# Substitutions in a minibinder for a cupin domain-containing protein

The target is a cupin domain-containing protein from Alphaproteobacteria.

Target sequence: MDWYERYGERTAADGAEARLVSQYRFAESWAMWEMHPEGAEVVICTDGAITLIQDIDGDQQSIRLTRGEYAINPPGVWHTADVDTEAEALFITAGLGTQHRPRT

Starting binder sequence: MNVPKVYVLEEDEFEDLKRRPGDKFYGIQILVRTRREDGKEVVDVELKMPPDISPEEYEKRKEEFKEDLKVLIKLYDKLLKQ

Here is the predicted structure of the unmutated complex.
Amino acid sequence: MDWYERYGERTAADGAEARLVSQYRFAESWAMWEMHPEGAEVVICTDGAITLIQDIDGDQQSIRLTRGEYAINPPGVWHTADVDTEAEALFITAGLGTQHRPRT
Amino acid sequence: MNVPKVYVLEEDEFEDLKRRPGDKFYGIQILVRTRREDGKEVVDVELKMPPDISPEEYEKRKEEFKEDLKVLIKLYDKLLKQ
């Protein structure tokens, strides 16, 4: 934890051109909403199934992804995900200014 | 984009994505930055990892990832043009 906080502080000047690449395996639905104000996020499902949920002007829209499919979280759109059993996804994110809030 | 939409990767793109990154990115986050230097585009990579790896291992992994990351950044740009 401390290393991630210190590392994040060290990269605070990365700018809008920076992209965050990450890959996670999920066994449960997310606990948080996320929002990327300064750019889009590409979410690619690489295994299993993940359902993205986007809050667009108060309307929650579900996007089910299976292996080989992708979706785009547009800038400024709060999103989260449901996972029934398991999923693996690759994220490529323009992450400057990313915010989180509890789902509940 | 007015309605959320599912897109499908081309089969060769998906197979290349599976082959190139593999499981290399699990447990880490990779910051990729593009800048210009002497009129050339330079891609900088910074690994956001747990801090207990050696400087030598850090540099080794950074070099191993650069080629894959160039491909992923180009893919990101392509997919947003859909």
């Amino acid at each position: 934890m401390d290393w991630y906080e210190r590392y994040g502080e060290r990269t605070a000047a990365d700018g809008a051109e920076a992209r965050l690449v990450s890959q996670y395996r999920f066994a449960e639905s997310w606990a948080m909403w996320e929002m990327h104000p300064e750019g889009a996020e590409v979410v690619i499902c690489t295994d299993g199934a993940i359902t993205l949920i986007q809050d667009i002007d108060g309307d929650q829209q579900s996007i089910r992804l299976t292996r080989g499919e992708y979706a785009i979280n547009p800038p400024g759109v709060w999103h989260t995900a449901d996972v029934d059993t398991e999923a693996e996804a690759l994220f490529i994110t323009a992450g400057l200014g990313t915010q989180h809030r509890p789902r509940t | 984009m007015n309605v959320p939409k599912v897109y499908v990767l081309e089969e060769d793109e998906f197979e290349d994505l599976k082959r190139r990154p593999g499981d290399k990115f699990y447990g880490i986050q990779i910051l990729v930055r593009t800048r210009r230097e002497d009129g050339k585009e330079v891609v900088d990579v910074e690994l956001k990892m747990p801090p207990d790896i050696s400087p030598e291992e850090y540099e080794k992994r950074k070099e191993e990832f650069k080629e894959d990351l160039k491909v992923l950044i180009k893919l990101y740009d392509k997919l947003l043009k859909q």

All structures and binding effects described here are computed predictions, not experimental measurements.

1. The first candidate, L9R/M49L/P51F, ranks far worse than the starting binder, which remains the parent sequence. Binder loop residue L9 packs against target Y70 and makes a backbone hydrogen bond with target G68, while binder M49 and P51 have no consistent contacts. The candidate yields no reliable model of the complex. A charge in place of a packing leucine is a plausible cause, but the three substitutions cannot be separated.

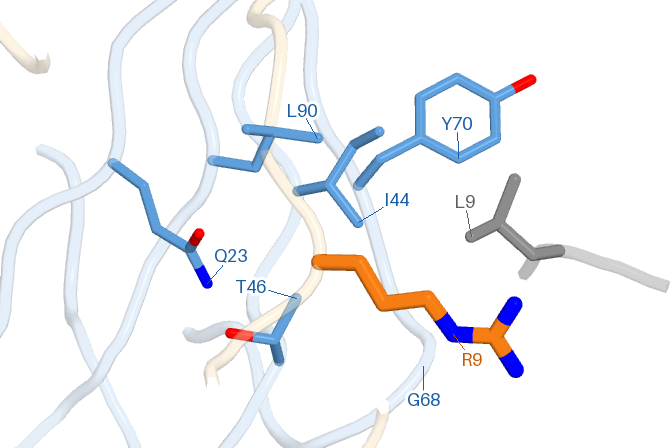
L9R laid onto the parent's pose near target I44, G68 and Y70, with the old side chain gray, the new one orange and target residues blue. Only one of the repeated predictions is pictured each time, with dashes for its possible hydrogen bonds; the description keeps to bonds found in a majority of the models.

2. I30L, in the binder's first strand, is expected to hurt binding and is set aside. Leucine keeps the backbone hydrogen bond to target V21 and adds packing against it, and binder F25 gains contact with target Q23. These gains do not explain the decline, although isoleucine's greater preference for strands may contribute.

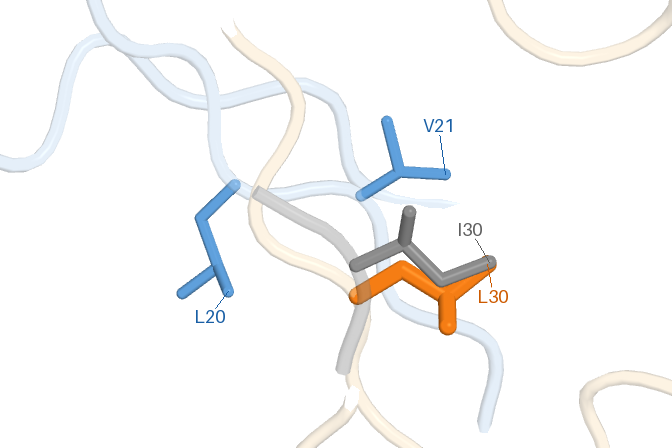
I30L beside target L20 and V21.

3. With P4I/E46G/L47Q, the binder ranks much worse and cannot be placed on the target with confidence. In the parent sequence, loop residue P4 rests on target I56, Q61 and I63. In the second strand, E46 forms a salt bridge with target R10, though it also lies near the like charge of target D14, and L47 makes no regular contact. Glycine removes the bridging carboxylate and may loosen the strand, but any of the three substitutions could be responsible.

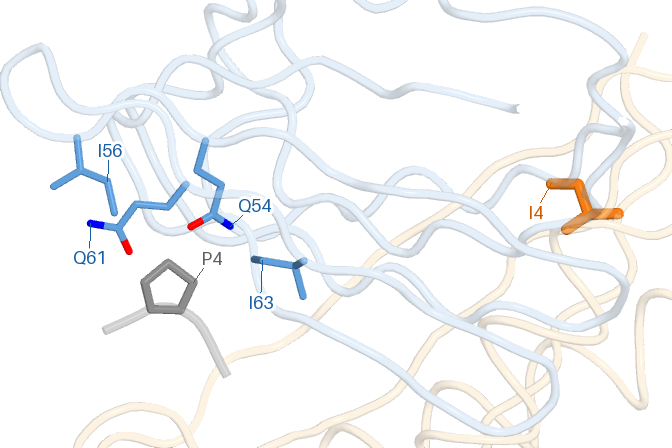
P4I superimposed on the parent's pose, with target I56, Q61 and I63.

4. K48R is expected to hurt binding severely. The lysine, in the binder's second strand, only grazes target D14, and arginine leaves no dependable binding pose. Since the positive charge is preserved, the bulk or shape of the guanidinium group may matter, but so light a contact explains little.

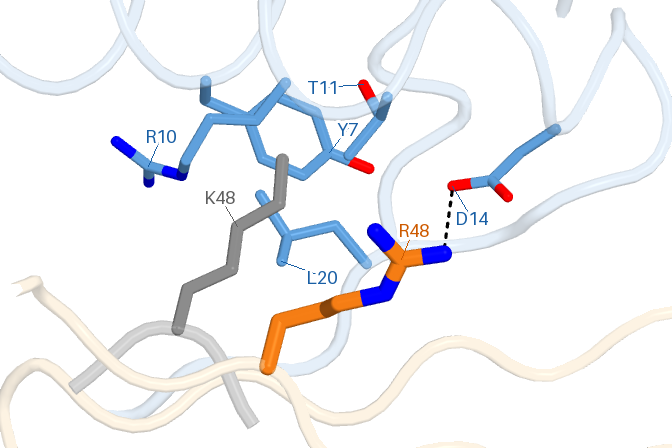
K48R with target Y7, R10 and D14.

5. The candidate K18Y/L31F/Y76W ranks worse than the parent sequence. Binder Y76, in the second helix, packs on target R19, A40, V42 and I92 and hydrogen-bonds to the backbone of A40. Tryptophan has no hydroxyl, loses that bond and packs only on target A18 and R19. In the first strand, F31 keeps target A18 but exchanges D14 for Y7 and T11, while Y18 in the first helix brushes target T46 and R67, where lysine had no lasting contact. Binder L79 gains target V42, but binder L17, L69 and I73 lose their packing on target I44, V21 and R19, respectively. The larger rings may unseat the helices, though no single substitution can be blamed.

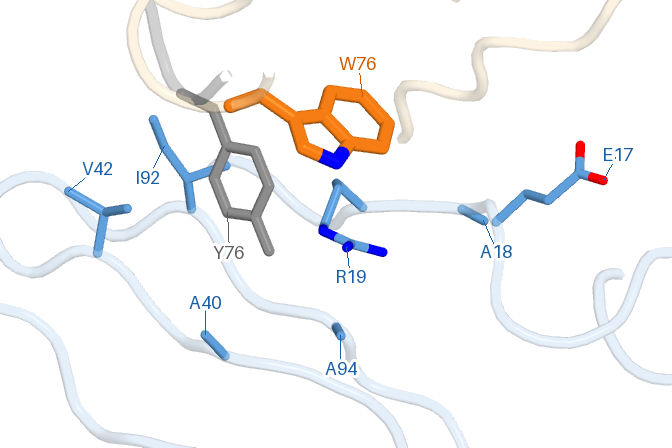
Y76W among target A18, R19, A40, V42 and I92.

6. For E15G, the ranking is far worse and the bound arrangement becomes uncertain. Binder E15 has no persistent contact with the target, so the interface offers no direct explanation. It lies in the first helix, however, and the flexibility of glycine could destabilize that segment.

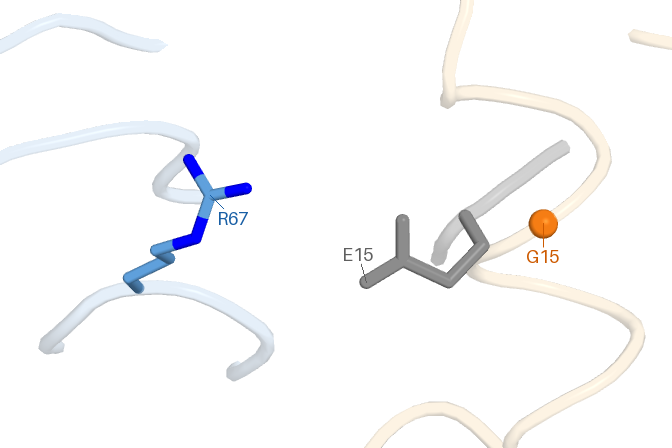
E15G near target R67.

7. Together, K48L/P51L/L79S are expected to hurt binding. Binder L48 packs on target W3 and R10 in place of lysine's faint contact with D14, and loop position 51 remains unengaged. In the second helix, L79 packs on target Y70, whereas serine meets target I72. Binder Y7 and L9 add packing on target I72 and G68, and binder Q29 hydrogen-bonds to target W3. Meanwhile, binder F14, L17 and R33 lose packing on target T46, L90 and A18, respectively. The losses may outweigh the gains, but they cannot be traced to one substitution.

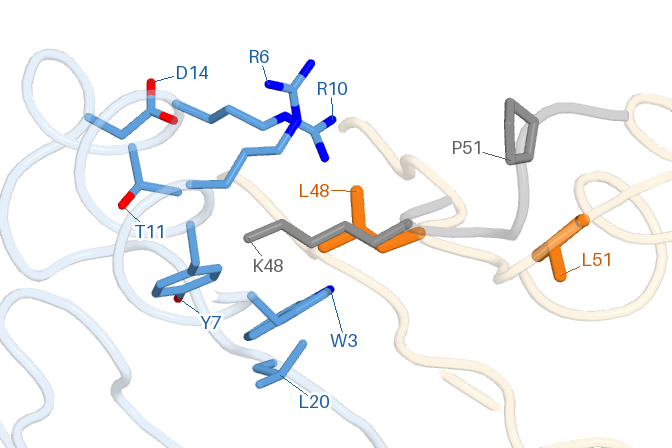
K48L and P51L, shown with target W3, Y7, R10 and D14.

8. V8L/L17Y/K48Q ranks far below the parent sequence, with no convincing docked structure. Binder V8, in a loop, only skims target G68, E69 and Y70, and K48 is similarly peripheral. L17, in the first helix, packs against target I44 and L90. A larger, partly polar tyrosine may fit this aliphatic surface poorly, although its effect is not isolated.

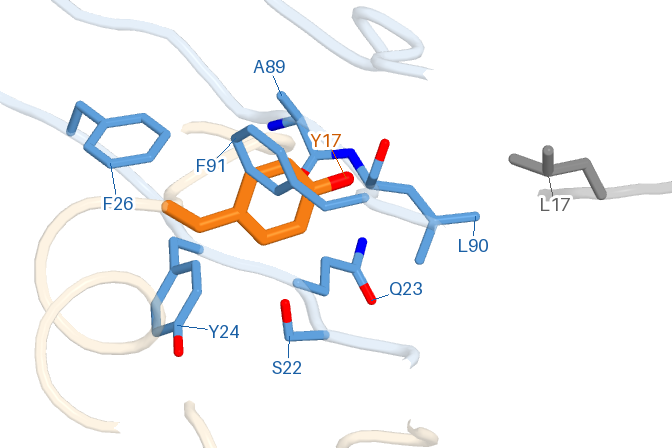
L17Y overlaid on the parent's pose, with target Q23, Y24 and L90.

9. Q29F is expected to hurt binding greatly, and its position on the target is unresolved. Binder Q29, in the first strand, packs on target L20 and S22 and hydrogen-bonds to target Y24. Phenylalanine cannot replace the amide's hydrogen bond, and its rigid ring may also crowd the site.

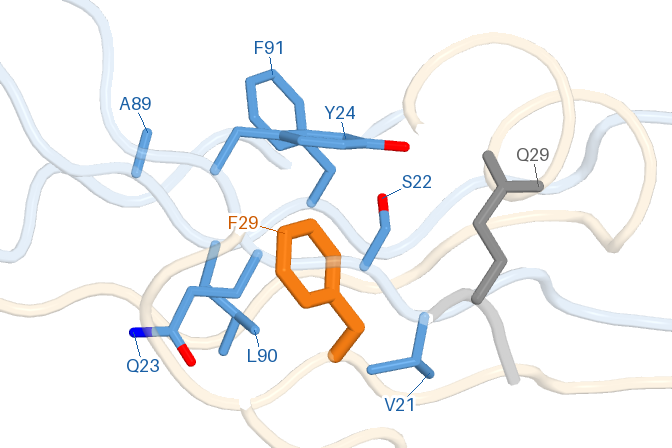
Q29F placed in the parent's pose beside target V21, S22 and Y24.

10. Y26L ranks better and becomes the new parent sequence. The tyrosine in this binder loop packs only on target E88. Leucine retains that contact and also packs on target Q23 and Y24, suggesting that a smaller, more pliable side chain lets the loop settle against the target's strand.

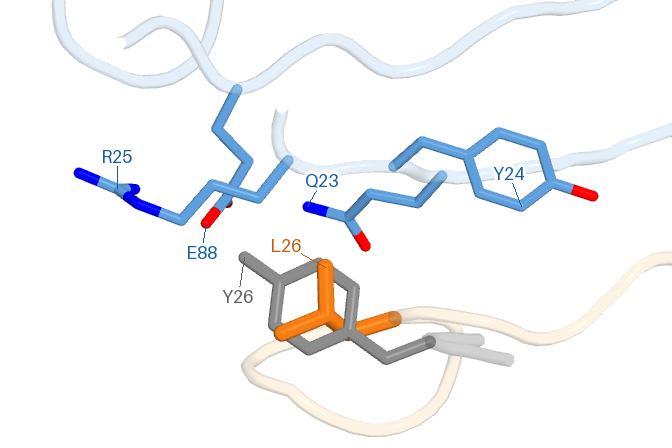
Y26L with target Q23, Y24 and E88.

11. Adding P4L to this parent sequence is expected to hurt binding badly. Binder P4 now makes only glancing contact with target S62 and I63, yet the leucine candidate has no trustworthy pose. Proline's restriction of the loop backbone may matter more than its packing, a reading that also fits the earlier candidate containing P4I.

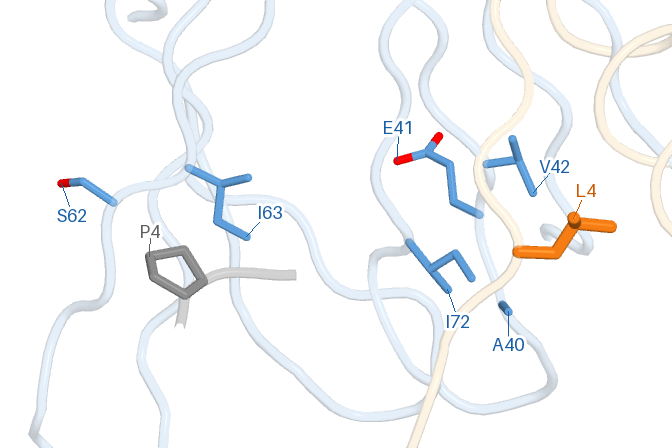
P4L set onto the parent's pose near target S62 and I63.

12. L9V ranks much worse, and the complex can no longer be modelled reliably. Valine could in principle keep the binder's backbone hydrogen bond to target G68, but it is a carbon shorter than leucine. It may fill the space against target Y70 too poorly to hold the loop in place.

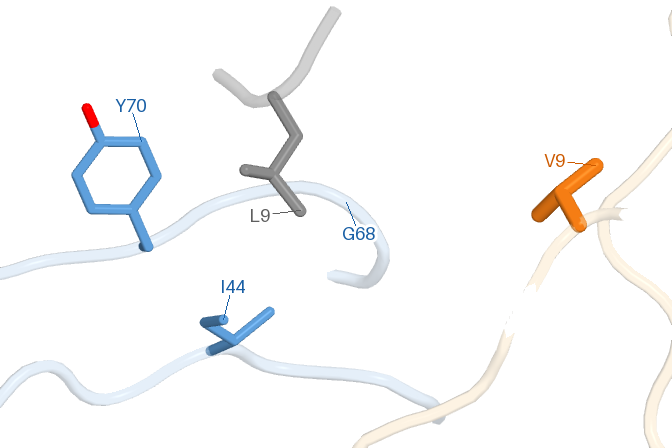
L9V superimposed on the parent's pose, with target I44, G68 and Y70.

13. L9I is expected to make little difference, so the parent sequence keeps leucine. Isoleucine preserves the bond to target G68 and the packing on Y70, and also reaches target I44. Binder K18 gains packing on target T46, and binder L79 gains packing on target I44 and a backbone hydrogen bond to Y70, with no net benefit. Since isoleucine branches as valine does, position 9 appears to need sufficient hydrophobic volume more than one exact shape.

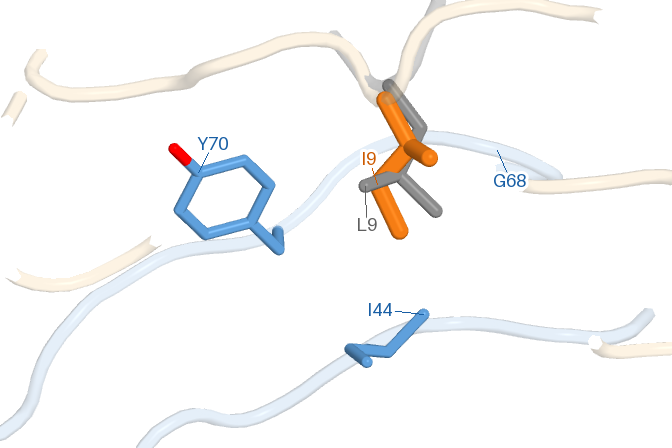
L9I against target I44, G68 and Y70.

14. With K5Q, the ranking is essentially unchanged, and the substitution is not retained. Lysine and glutamine at this binder loop position both make only marginal contact with target I63, Y70 and A71. The lysine's charge therefore seems to contribute little.

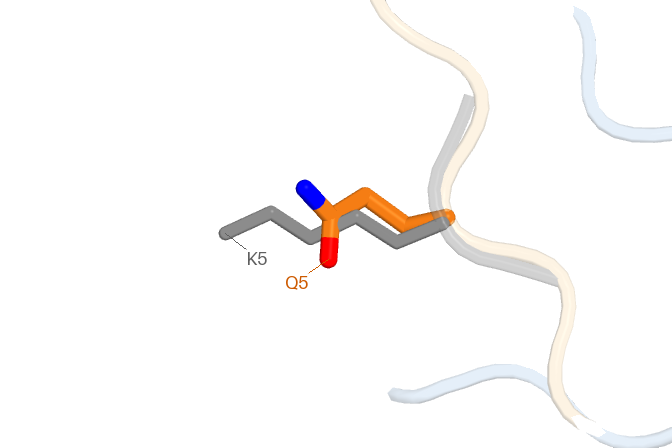
K5Q, with no target residue close enough to be drawn.

15. L17F is expected to hurt binding sharply, and no well-defined complex emerges. Binder L17 packs on target I44 and L90. Phenylalanine is also hydrophobic, so the likely difficulty is the size and flatness of its ring. The same limit could apply to the earlier candidate containing L17Y.

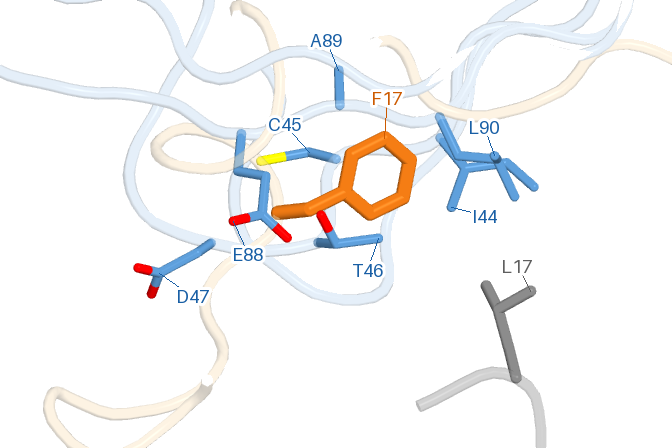
L17F laid onto the parent's pose beside target I44, T46 and L90.

16. The candidate T34I ranks better and is carried forward alongside Y26L. Neither threonine nor isoleucine at this position in the binder's first strand contacts the target consistently, although binder G22 gains a backbone hydrogen bond to target Q23. The benefit is probably indirect, perhaps from firmer hydrophobic packing within the binder.

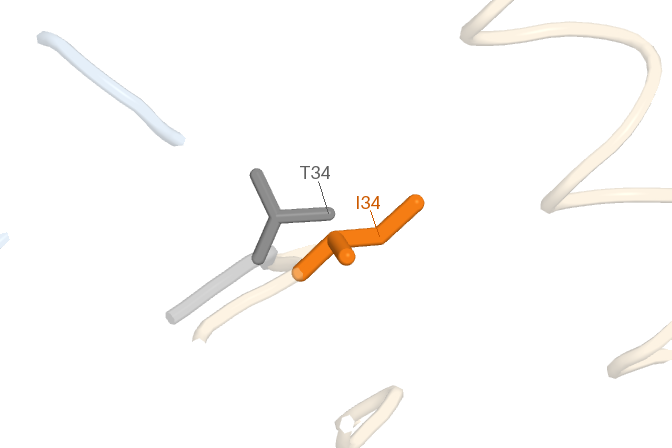
T34I, with no target residue within drawing range.

17. V6A ranks about level with the parent sequence, which retains valine. Binder V6, in a loop, packs on target L65 and E69, while alanine only brushes target I63, R64, L65 and Y70. The valine's packing appears to be dispensable.

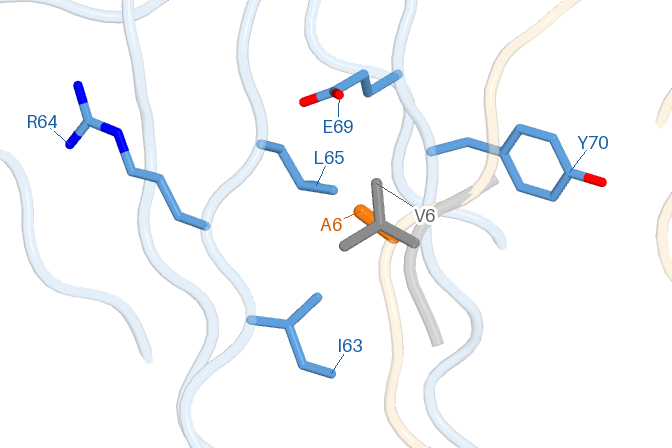
V6A near target I63, L65, E69 and Y70.

18. L26H/G27T/Q82L is expected to hurt binding heavily and gives no credible pose. Binder L26 packs on target Q23, Y24 and E88, and both L26 and G27 make backbone hydrogen bonds with Q23. The binder's terminal Q82 scarcely meets target Y70. Histidine makes position 26 more polar, and threonine restricts backbone angles available to glycine. Either could disturb the loop, but the individual effects are unknown.

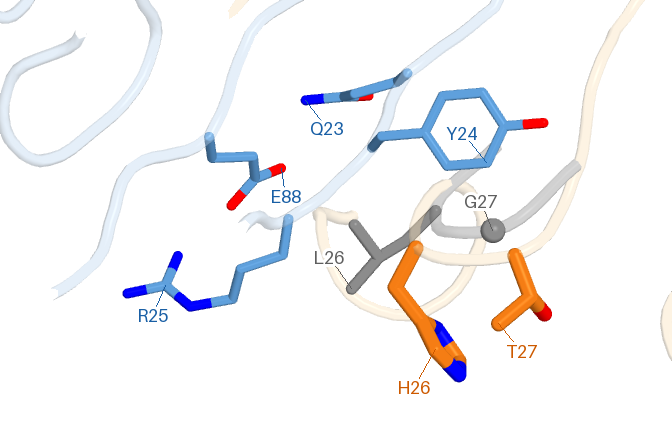
L26H and G27T overlaid on the parent's pose, with target Q23, Y24 and E88.

19. K5R/P51E/L79A ranks better and becomes the parent sequence. Where binder K5 makes only light contacts, arginine hydrogen-bonds to target Q61 and packs on I63. Binder E51, like the proline, stays unengaged, and A79 still packs on target Y70. Binder V32 gains packing on target R19, while binder D23 approaches the like charge of target E88. Binder P4, Q29 and L31 lose packing on target I63, S22 and A18, respectively. Arginine's reach and hydrogen-bonding capacity could explain the gain, especially as K5Q changes little, but the three substitutions share the result.

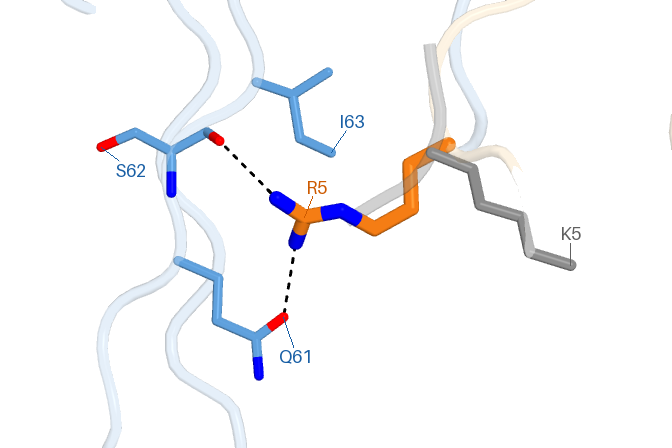
K5R beside target Q61, S62 and I63.

The best design overall combines K5R/Y26L/T34I/P51E/L79A. It ranks far better than the starting binder, and its interface is predicted with confidence.

Final binder sequence: MNVPRVYVLEEDEFEDLKRRPGDKFLGIQILVRIRREDGKEVVDVELKMPEDISPEEYEKRKEEFKEDLKVLIKLYDKALKQ

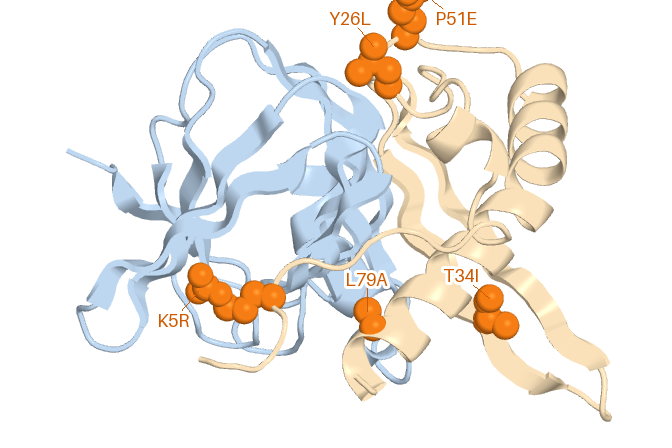
The final complex, with the target pale blue, the binder pale orange and side chains that differ from the start as orange spheres.

For this target, the predictions favor a binder that pairs its backbone with two stretches of the target's chain. Binder Y7 and L9 bond to target Y70 and G68, while binder G27, I30 and V32 bond to target Q23, V21 and R19. Around these anchors, the favored side chains are leucine or isoleucine at binder position 9, leucine at 17 against target I44, leucine at 26 against target Q23 and Y24, and isoleucine at 30 and 34.

The best model also seats binder Y76 among target R19, A40, V42 and I92, with binder L69, L72, I73 and L80 supplying further helical packing. Its polar contacts include binder R5 with target Q61 and salt bridges from binder R33 and E46 to target D14 and R10, although none of these is tested alone. Alanine is tolerated at binder position 6 and, in combination, at 79.

The predictions disfavor phenylalanine at binder position 17 or 29, valine at 9, leucine at 4 or 30, arginine at 48 and glycine at 15. They reward side chains that fit their site and appear to support the binder's own shape, more than they reward added contacts alone.